The target is the molybdopterin synthase catalytic subunit from Candidatus Methylacidithermus pantelleriae.

Target sequence: MGRILTQRDGPMEISVRLTSHPLESWELSFPLDGSSGVVLVFYGVVRREEQNHWIEALHYEAYETMAKEELFRICQELGKRYPCQRVEVVHRVGKVPVGEASLGIRVFARHRSEALGLLTELVDRLKERVPIWKAPCTINNS

Starting nanobody, numbered sequentially along the chain: QVQLVESGGGLVQVGGSLRLSCVVSGSVSSLLVMGWYRQAPGKRREMVADIFATGNIKYAGSVKGRFTISRDNAKKTSYLQMNNVKPEDTGVYYCRLVSEYAYWGQGTQVTVSS

A model of the two together, with the target as the first chain:
């Protein structure tokens, strides 16, 4: 009989990436080993309206090395509080058209409470500490 | 509307000191990076110093050891302490804020005279 009542011991797995390419779709057809009861997927998607203007895209800039390091550190801090199994964070840099995702977060956990808690705090801390920002909007017709 | 207002510019003698201040007014979601850039006549605007929300600081090589950047988050203010100034430090100094977007001040003139 396995350790059904024992929570996983050890550090949460962390994957952090910045990319200039469109984010891949995280379909639910992936191999799981049966230890996760929850997979959360969060996308930050570029909306058509930005600062009371209609836009065609946002342009994200970053201090890339520092952004990746700080994202990783945030995930480490949150993994100590929320016993999740894995967190994946991908933020897009460069031009991101309306309707495309600029941010993807996927969280694997046994139960929903720790997954939702981690996700909520991760997004807040990302906006507070990670040097990724929007360059001037592409409001013109280009 | 977010505005960045520089103050403290002016005339300073070679080897002297000057302190620039930049106050952020208006609502911003964060103070991710506060920085100072400068532009001499006929030159491109160049980074002088950046101070990050994490506490990290970066300086241009030409000012390292002479200039010190600091920030006061409660006052939404950054400071550039310029010591041992040289003629090549002459230019318009712009403060910069990185929040959800990047914002620039209108600039303050610094003139180093012999």
């Amino acid at each position: 009989m396995g350790r059904i009542l024992t929570q996983r011991d050890g550090p949460m797995e962390i994957s952090v990436r910045l990319t200039s390419h469109p984010l891949e779709s995280w379909e639910l057809s992936f191999p799981l080993d049966g230890s996760s009861g929850v997979v959360l997927v969060f996308y930050g998607v570029v909306r058509r309206e930005e600062q009371n203007h209609w836009i065609e895209a946002l342009h994200y800039e970053a201090y890339e090395t520092m952004a990746k390091e700080e994202l990783f550190r945030i995930c480490q801090e949150l993994g100590k509080r929320y016993p999740c199994q894995r967190v994946e964070v991908v933020h897009r840099v460069g031009k991101v058209p309306v309707g495309e995702a600029s941010l993807g977060i996927r969280v694997f956990a046994r139960h929903r409470s720790e997954a939702l808690g981690l996700l909520t705090e991760l997004v807040d801390r990302l906006k507070e500490r990670v040097p990724i920002w929007k360059a001037p909007c592409t409001i013109n017709n280009s | 509307q977010v505005q960045l207002v520089e103050s403290g510019g002016g005339l300073v003698q070679v080897g002297g000191s000057l302190r620039l201040s930049c106050v952020v007014s208006g609502s911003v979601s964060s103070l991710l990076v506060m920085g100072w850039y400068r532009q001499a006549p006929g030159k491109r605007r160049e980074m002088v110093a950046d101070i990050f929300a994490t506490g990290n600081i970066k300086y241009a090589g030409s000012v390292k050891g002479r200039f010190t950047i600091s920030r006061d988050n409660a006052k939404k203010t950054s400071y550039l302490q310029m010591n041992n100034v040289k003629p090549e430090d002459t230019g318009v100094y712009y403060c910069r804020l990185v929040s959800e977007y990047a914002y620039w001040g209108q600039g303050t003139q610094v003139t180093v005279s012999s």

Every structure and outcome here is a computed prediction, and no binding was measured.

## Positions 56 and 98

Are Asn56Asp and Val98Ile together likely to strengthen binding? Yes, likely, and this variant becomes the running best. Residue 56 in CDR2 still rests against the target's Met66, and residue 98 in CDR3 against its Trp133. Isoleucine's extra carbon may fit the tryptophan more snugly, but the contacts are unchanged and neither substitution can be credited alone.

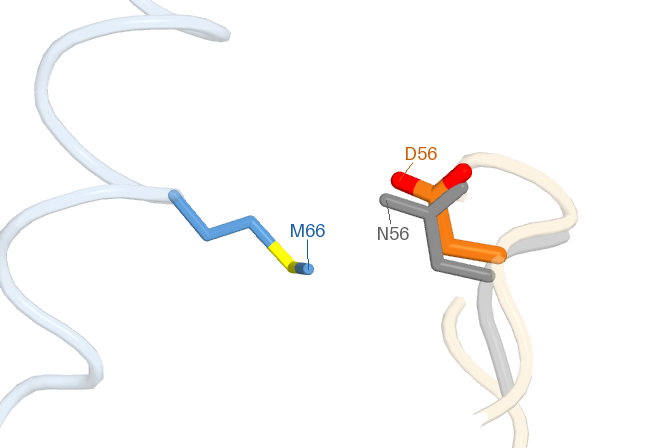
Asn56Asp beside target Met66, with the old side chain gray, the new one orange and target residues blue. Throughout, dashed lines are the polar contacts of just the one model drawn; a bond that most other predictions lack is treated as absent in the text.

## Valine at 32

How does Leu32Val look for predicted binding? Promising: it improves, and Val32 joins the running best. In CDR1, leucine lay against target Glu128, Arg129 and Val130, whereas valine meets Arg129 and Pro131. The binder's Ser30 also gains a hydrogen bond to the backbone of target Lys127. The shorter side chain may let CDR1 settle better where this target helix gives way to a loop.

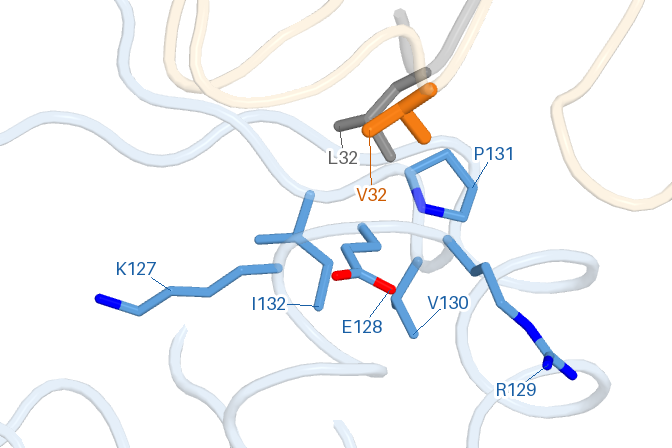
Leu32Val beside the target stretch from Lys127 to Ile132.

## Positions 53 and 98

Would ordering Ala53Leu with Ile98Phe give me a better binder than I have now? No, the prediction is a worse one. In CDR2, Ala53 sat against target Arg129, while leucine only grazes Glu128. Phe98 reaches both Trp133 and Tyr63 on the target, but the binder's Arg96 loses its hydrogen bond to Tyr63, and its Thr54 leaves target Glu70. Either larger side chain could be crowding the interface.

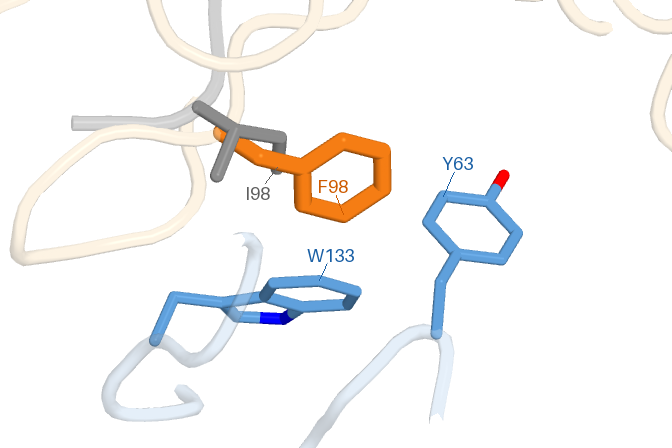
Ile98Phe with target Tyr63 and Trp133.

## Tyrosine at 98

What is the expected affinity change for the Ile98Tyr variant? A decrease. Tyrosine keeps the contact with target Trp133, and the binder's Asp50 now leans on target Tyr63, but the hydrogen bond from Arg96 to Tyr63 disappears. Both aromatic variants at 98 lose this bond, suggesting that a ring here disturbs its neighbors.

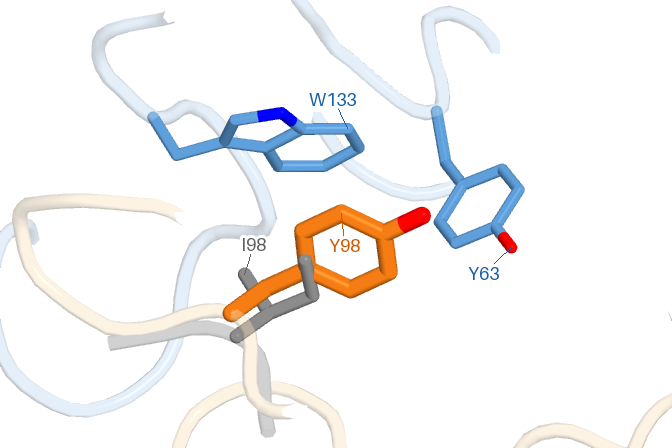
Ile98Tyr with target Tyr63 and Trp133.

## Tyrosine at 56

In the computational model, does Asp56Tyr tighten or loosen the complex? Neither, so Asp56 stays. Tyrosine lies against target Met66 just as aspartate did, while the binder's Lys58 slips off that methionine. Position 56 appears to tolerate quite different sizes and charges.

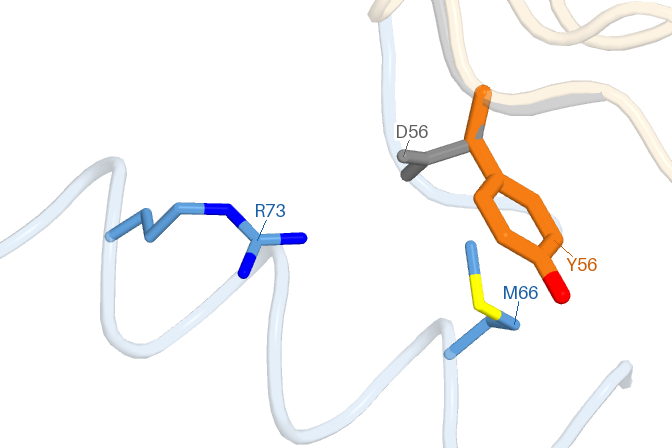
Asp56Tyr with target Met66 and Arg73.

## Positions 30 and 102

Are Ser30Gly and Ala102Gln likely to strengthen binding? Yes, likely, and both enter the running best. Glycine gives up serine's hydrogen bond to the target's Lys127 backbone and its packing against Glu128. In CDR3, Gln102 only brushes target Trp133 and Lys134, as alanine did.

Elsewhere, the binder's Val32 gains contact with Glu128, while its Glu100 forms a salt bridge with Lys127 and escapes the like charge of target Glu50. These shifts may explain the gain, though neither substitution is isolated.

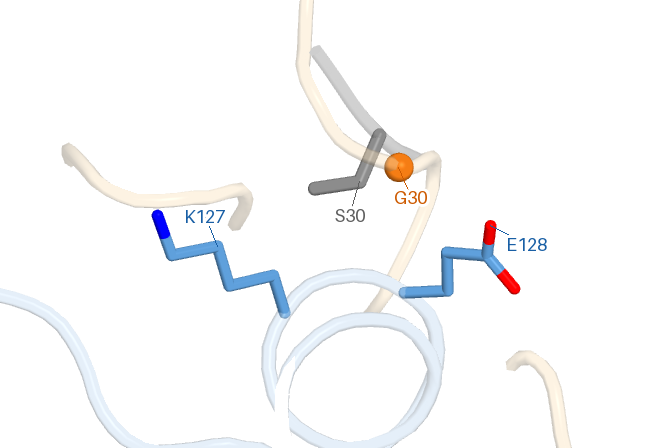
Ser30Gly with target Lys127 and Glu128.

## Positions 30 and 53

How does Gly30Asn with Ala53Gly look for predicted binding? Poor; it deteriorates. Asparagine restores the hydrogen bond to the target's Lys127 backbone and lies against Glu128, but the binder's Val32 loses that glutamate. Without alanine's methyl group, residue 53 no longer touches target Arg129. The regained bond apparently cannot offset these losses.

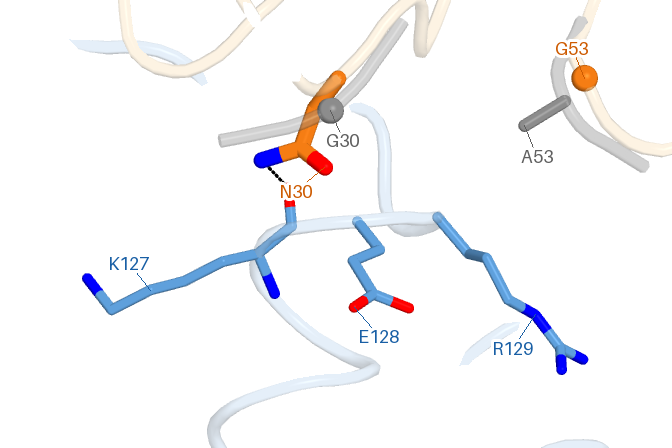
Gly30Asn and Ala53Gly with target Lys127, Glu128 and Arg129.

## Serine at 53

Would ordering Ala53Ser give me a better binder? No, the model predicts an equivalent one, and Ala53 stays. Where alanine rested on target Arg129, serine only skims it and Glu128. The binder's Val32 loses Glu128, while its Ser29 picks up target Lys127, perhaps an even trade.

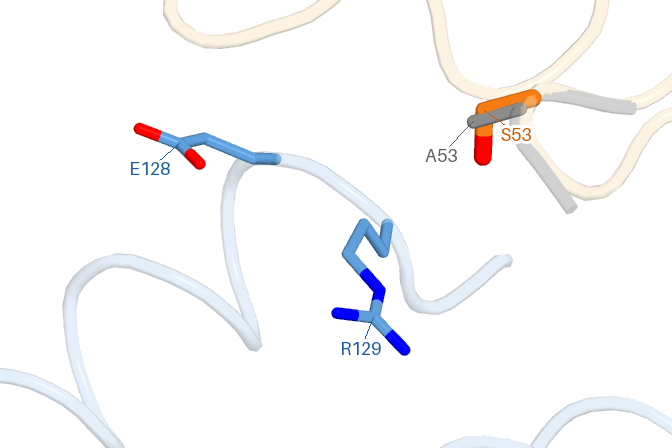
Ala53Ser with target Glu128 and Arg129.

## Positions 31 and 103

What is the expected affinity change for Leu31Ala with Tyr103Phe? A decrease. Leu31 in CDR1 only grazed target Glu128, and Tyr103 in CDR3 only grazed target Gln51. Neither replacement holds a contact, and the binder's Ala53 comes off target Arg129. The original residues may help support the binding loops, but these faint contacts explain little.

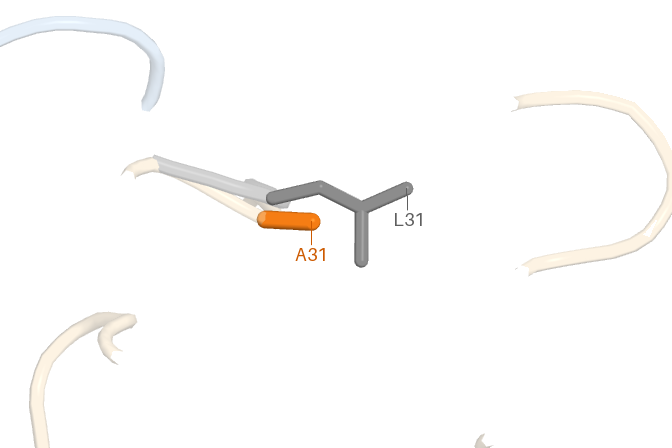
Leu31Ala, with no target residue near enough to be drawn.

## Leucine at 58

In the model, does Lys58Leu tighten or loosen the complex? Neither, and lysine is retained. By now this CDR2 residue has only a glancing contact with target Met66, and leucine makes no lasting one. A hydrophobic side chain presumably offers little if it cannot reach the target.

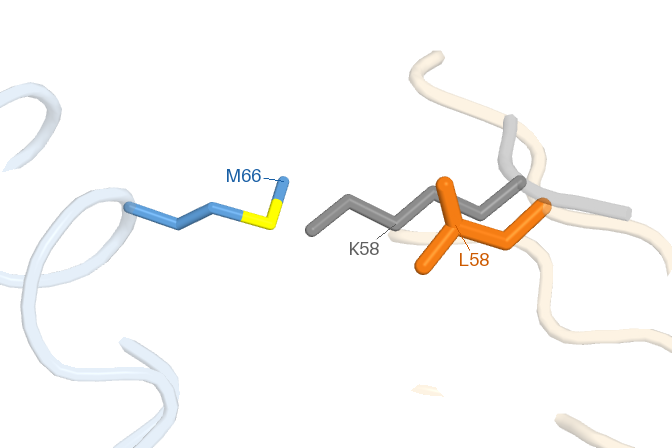
Lys58Leu near target Met66.

## Positions 30 and 103

Are Gly30Thr and Tyr103Gly likely to strengthen binding? No, they probably weaken it. Threonine presses against target Lys127 and Glu128, which glycine only skimmed, but the binder loses Val32's contact with Glu128 and Glu100's salt bridge to Lys127. Gly103 also drops the faint contact with target Gln51. A side chain at 30 may compete with more useful interactions, although removing the tyrosine could equally be responsible.

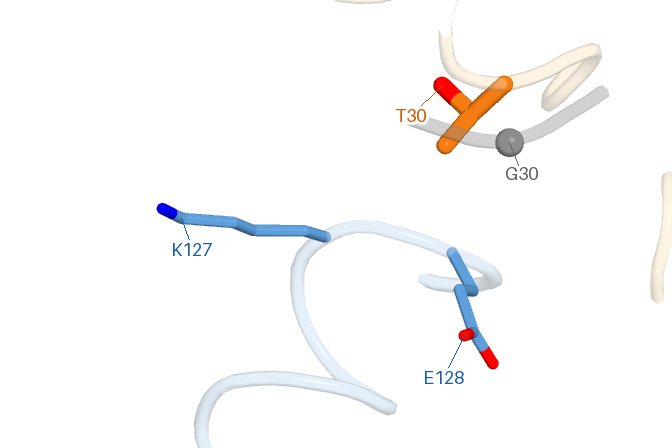
Gly30Thr with target Lys127 and Glu128.

## Positions 31 and 96

How does Leu31Phe with Arg96Asn look for predicted binding? Very poor; it deteriorates sharply. Phe31 brushes target Glu128 much as leucine did. In CDR3, however, asparagine loses arginine's hydrogen bond to target Tyr63, probably because it is too short. That makes position 96 the likelier cause, though this pair cannot establish it.

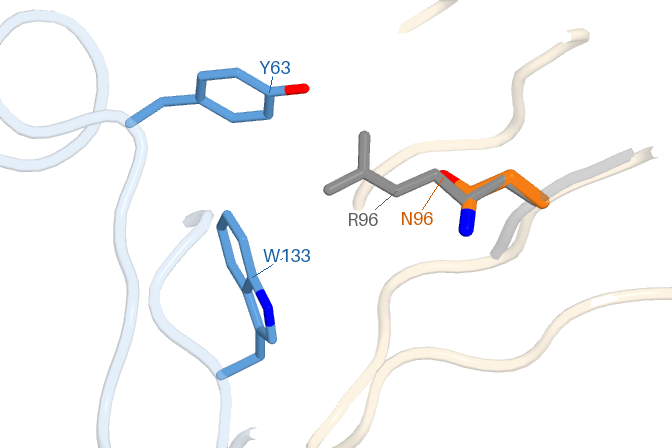
Arg96Asn with target Tyr63 and Trp133.

## Positions 32 and 100

Would ordering Val32Leu with Glu100Asp give me a better binder? No, a far worse one is predicted. Leucine keeps target Glu128, Arg129 and Val130 but loses Pro131, and the binder's Ala53 leaves Arg129. Asp100 retains the backbone-to-backbone hydrogen bond with target Lys134 but, being a carbon shorter, misses the salt bridge to Lys127. Leucine already fared worse than valine at 32, and the shorter acid may add to the cost.

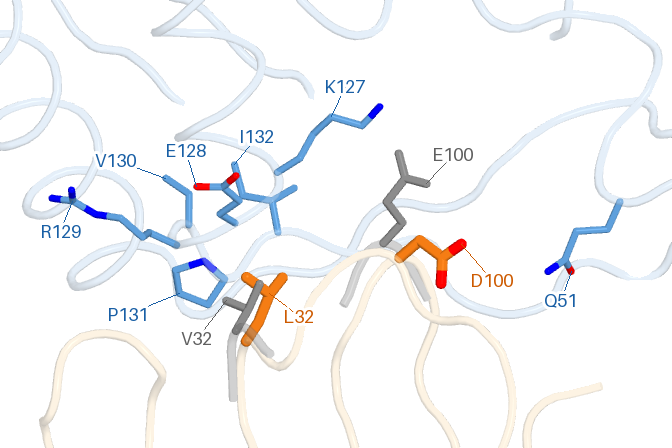
Val32Leu and Glu100Asp with target Gln51 and the stretch from Lys127 to Ile132.

## Positions 52 and 98

What is the expected affinity change for Phe52Arg with Ile98Leu? A large decrease. Phe52 in CDR2 covered target Tyr63 and Met66, while arginine keeps only Met66. Leu98 touches Tyr63 as well as Trp133, but the binder's Val33, Thr54 and Glu100 lose their respective target partners Tyr63, Glu70 and Lys127. A charged side chain plausibly suits this hydrophobic patch less than a ring does, though leucine may share the blame.

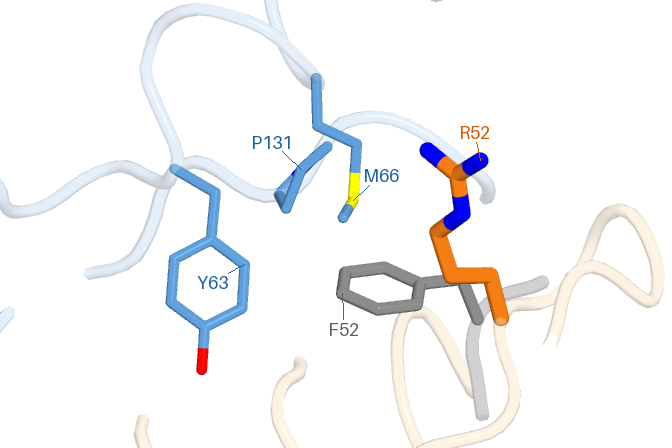
Phe52Arg with target Tyr63, Met66 and Pro131.

## Serine at 54

In the model, does Thr54Ser tighten or loosen the complex? Neither, so Thr54 remains. Threonine in CDR2 rested against Glu70 on a target helix, whereas serine only skims Met66, Glu70 and Arg73. The binder's Asp56 gains a salt bridge to Arg73 as Glu100 loses its bridge to target Lys127, and the changes may cancel.

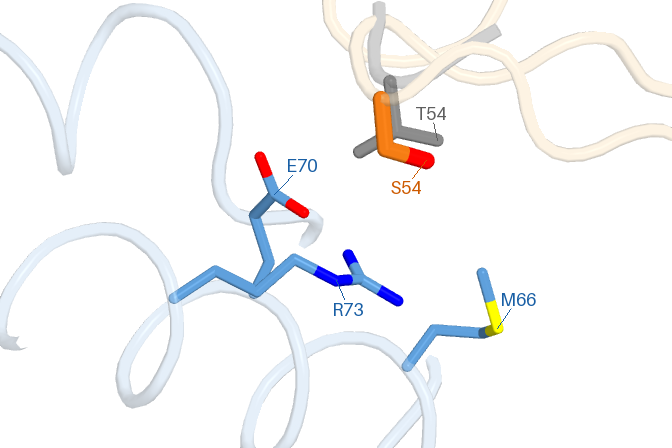
Thr54Ser with target Met66, Glu70 and Arg73.

## Glutamine at 96

Is Arg96Gln likely to strengthen binding? No, it probably weakens it greatly. Glutamine loses the hydrogen bond to target Tyr63, and the binder also gives up Val32's contact with Glu128 and Glu100's bridge to Lys127. This substitution isolates position 96, and as with asparagine, a shorter, neutral amide seems unable to do arginine's job.

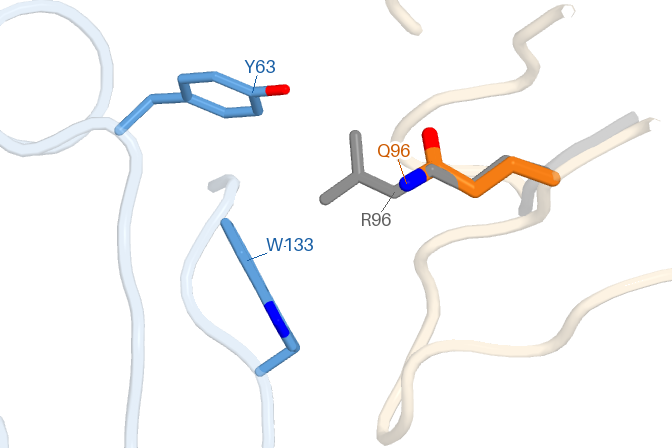
Arg96Gln with target Tyr63 and Trp133.

## What this target wants

The best design carries Ser30Gly, Leu32Val, Asn56Asp, Val98Ile and Ala102Gln. It is predicted to bind far better than the starting nanobody, with moderate confidence in the modelled interface.

Final sequence: QVQLVESGGGLVQVGGSLRLSCVVSGSVSGLVVMGWYRQAPGKRREMVADIFATGDIKYAGSVKGRFTISRDNAKKTSYLQMNNVKPEDTGVYYCRLISEYQYWGQGTQVTVSS

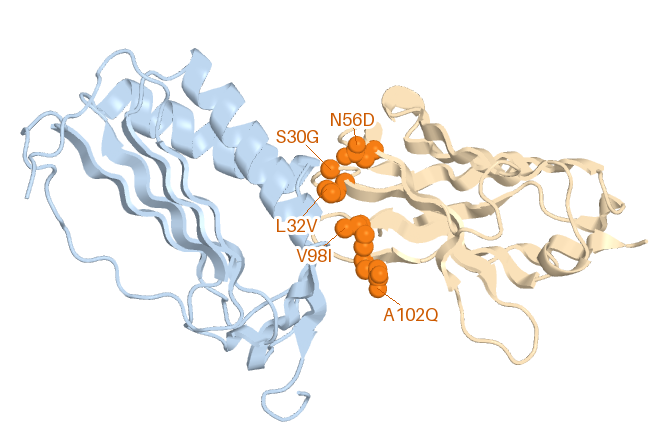
The final complex, with the target pale blue, the binder pale orange and side chains that differ from the start as orange spheres.

The predictions favor a binder that surrounds target Tyr63, with arginine at 96 for the hydrogen bond and Phe52 and Val33 for packing. Beside target Trp133, they favor isoleucine at 98 over an aromatic ring.

Along the target's Lys127 to Pro131 stretch, they favor compact side chains: valine at 32, alanine or serine at 53 and, on evidence from paired substitutions, glycine at 30. The binder's Glu100 reaches target Lys127 and the Lys134 backbone, while its Tyr101, never varied, hydrogen bonds to target Glu50 and lies against Gln51 and Lys134.

Binder positions 54, 56 and 58 tolerate the replacements tried. The clearest things to avoid are a shorter, neutral side chain at 96, tyrosine at 98 and leucine at 32. Arginine at 52, aspartate at 100 and changes at 31 or 103 also look risky, though each appears only alongside another substitution.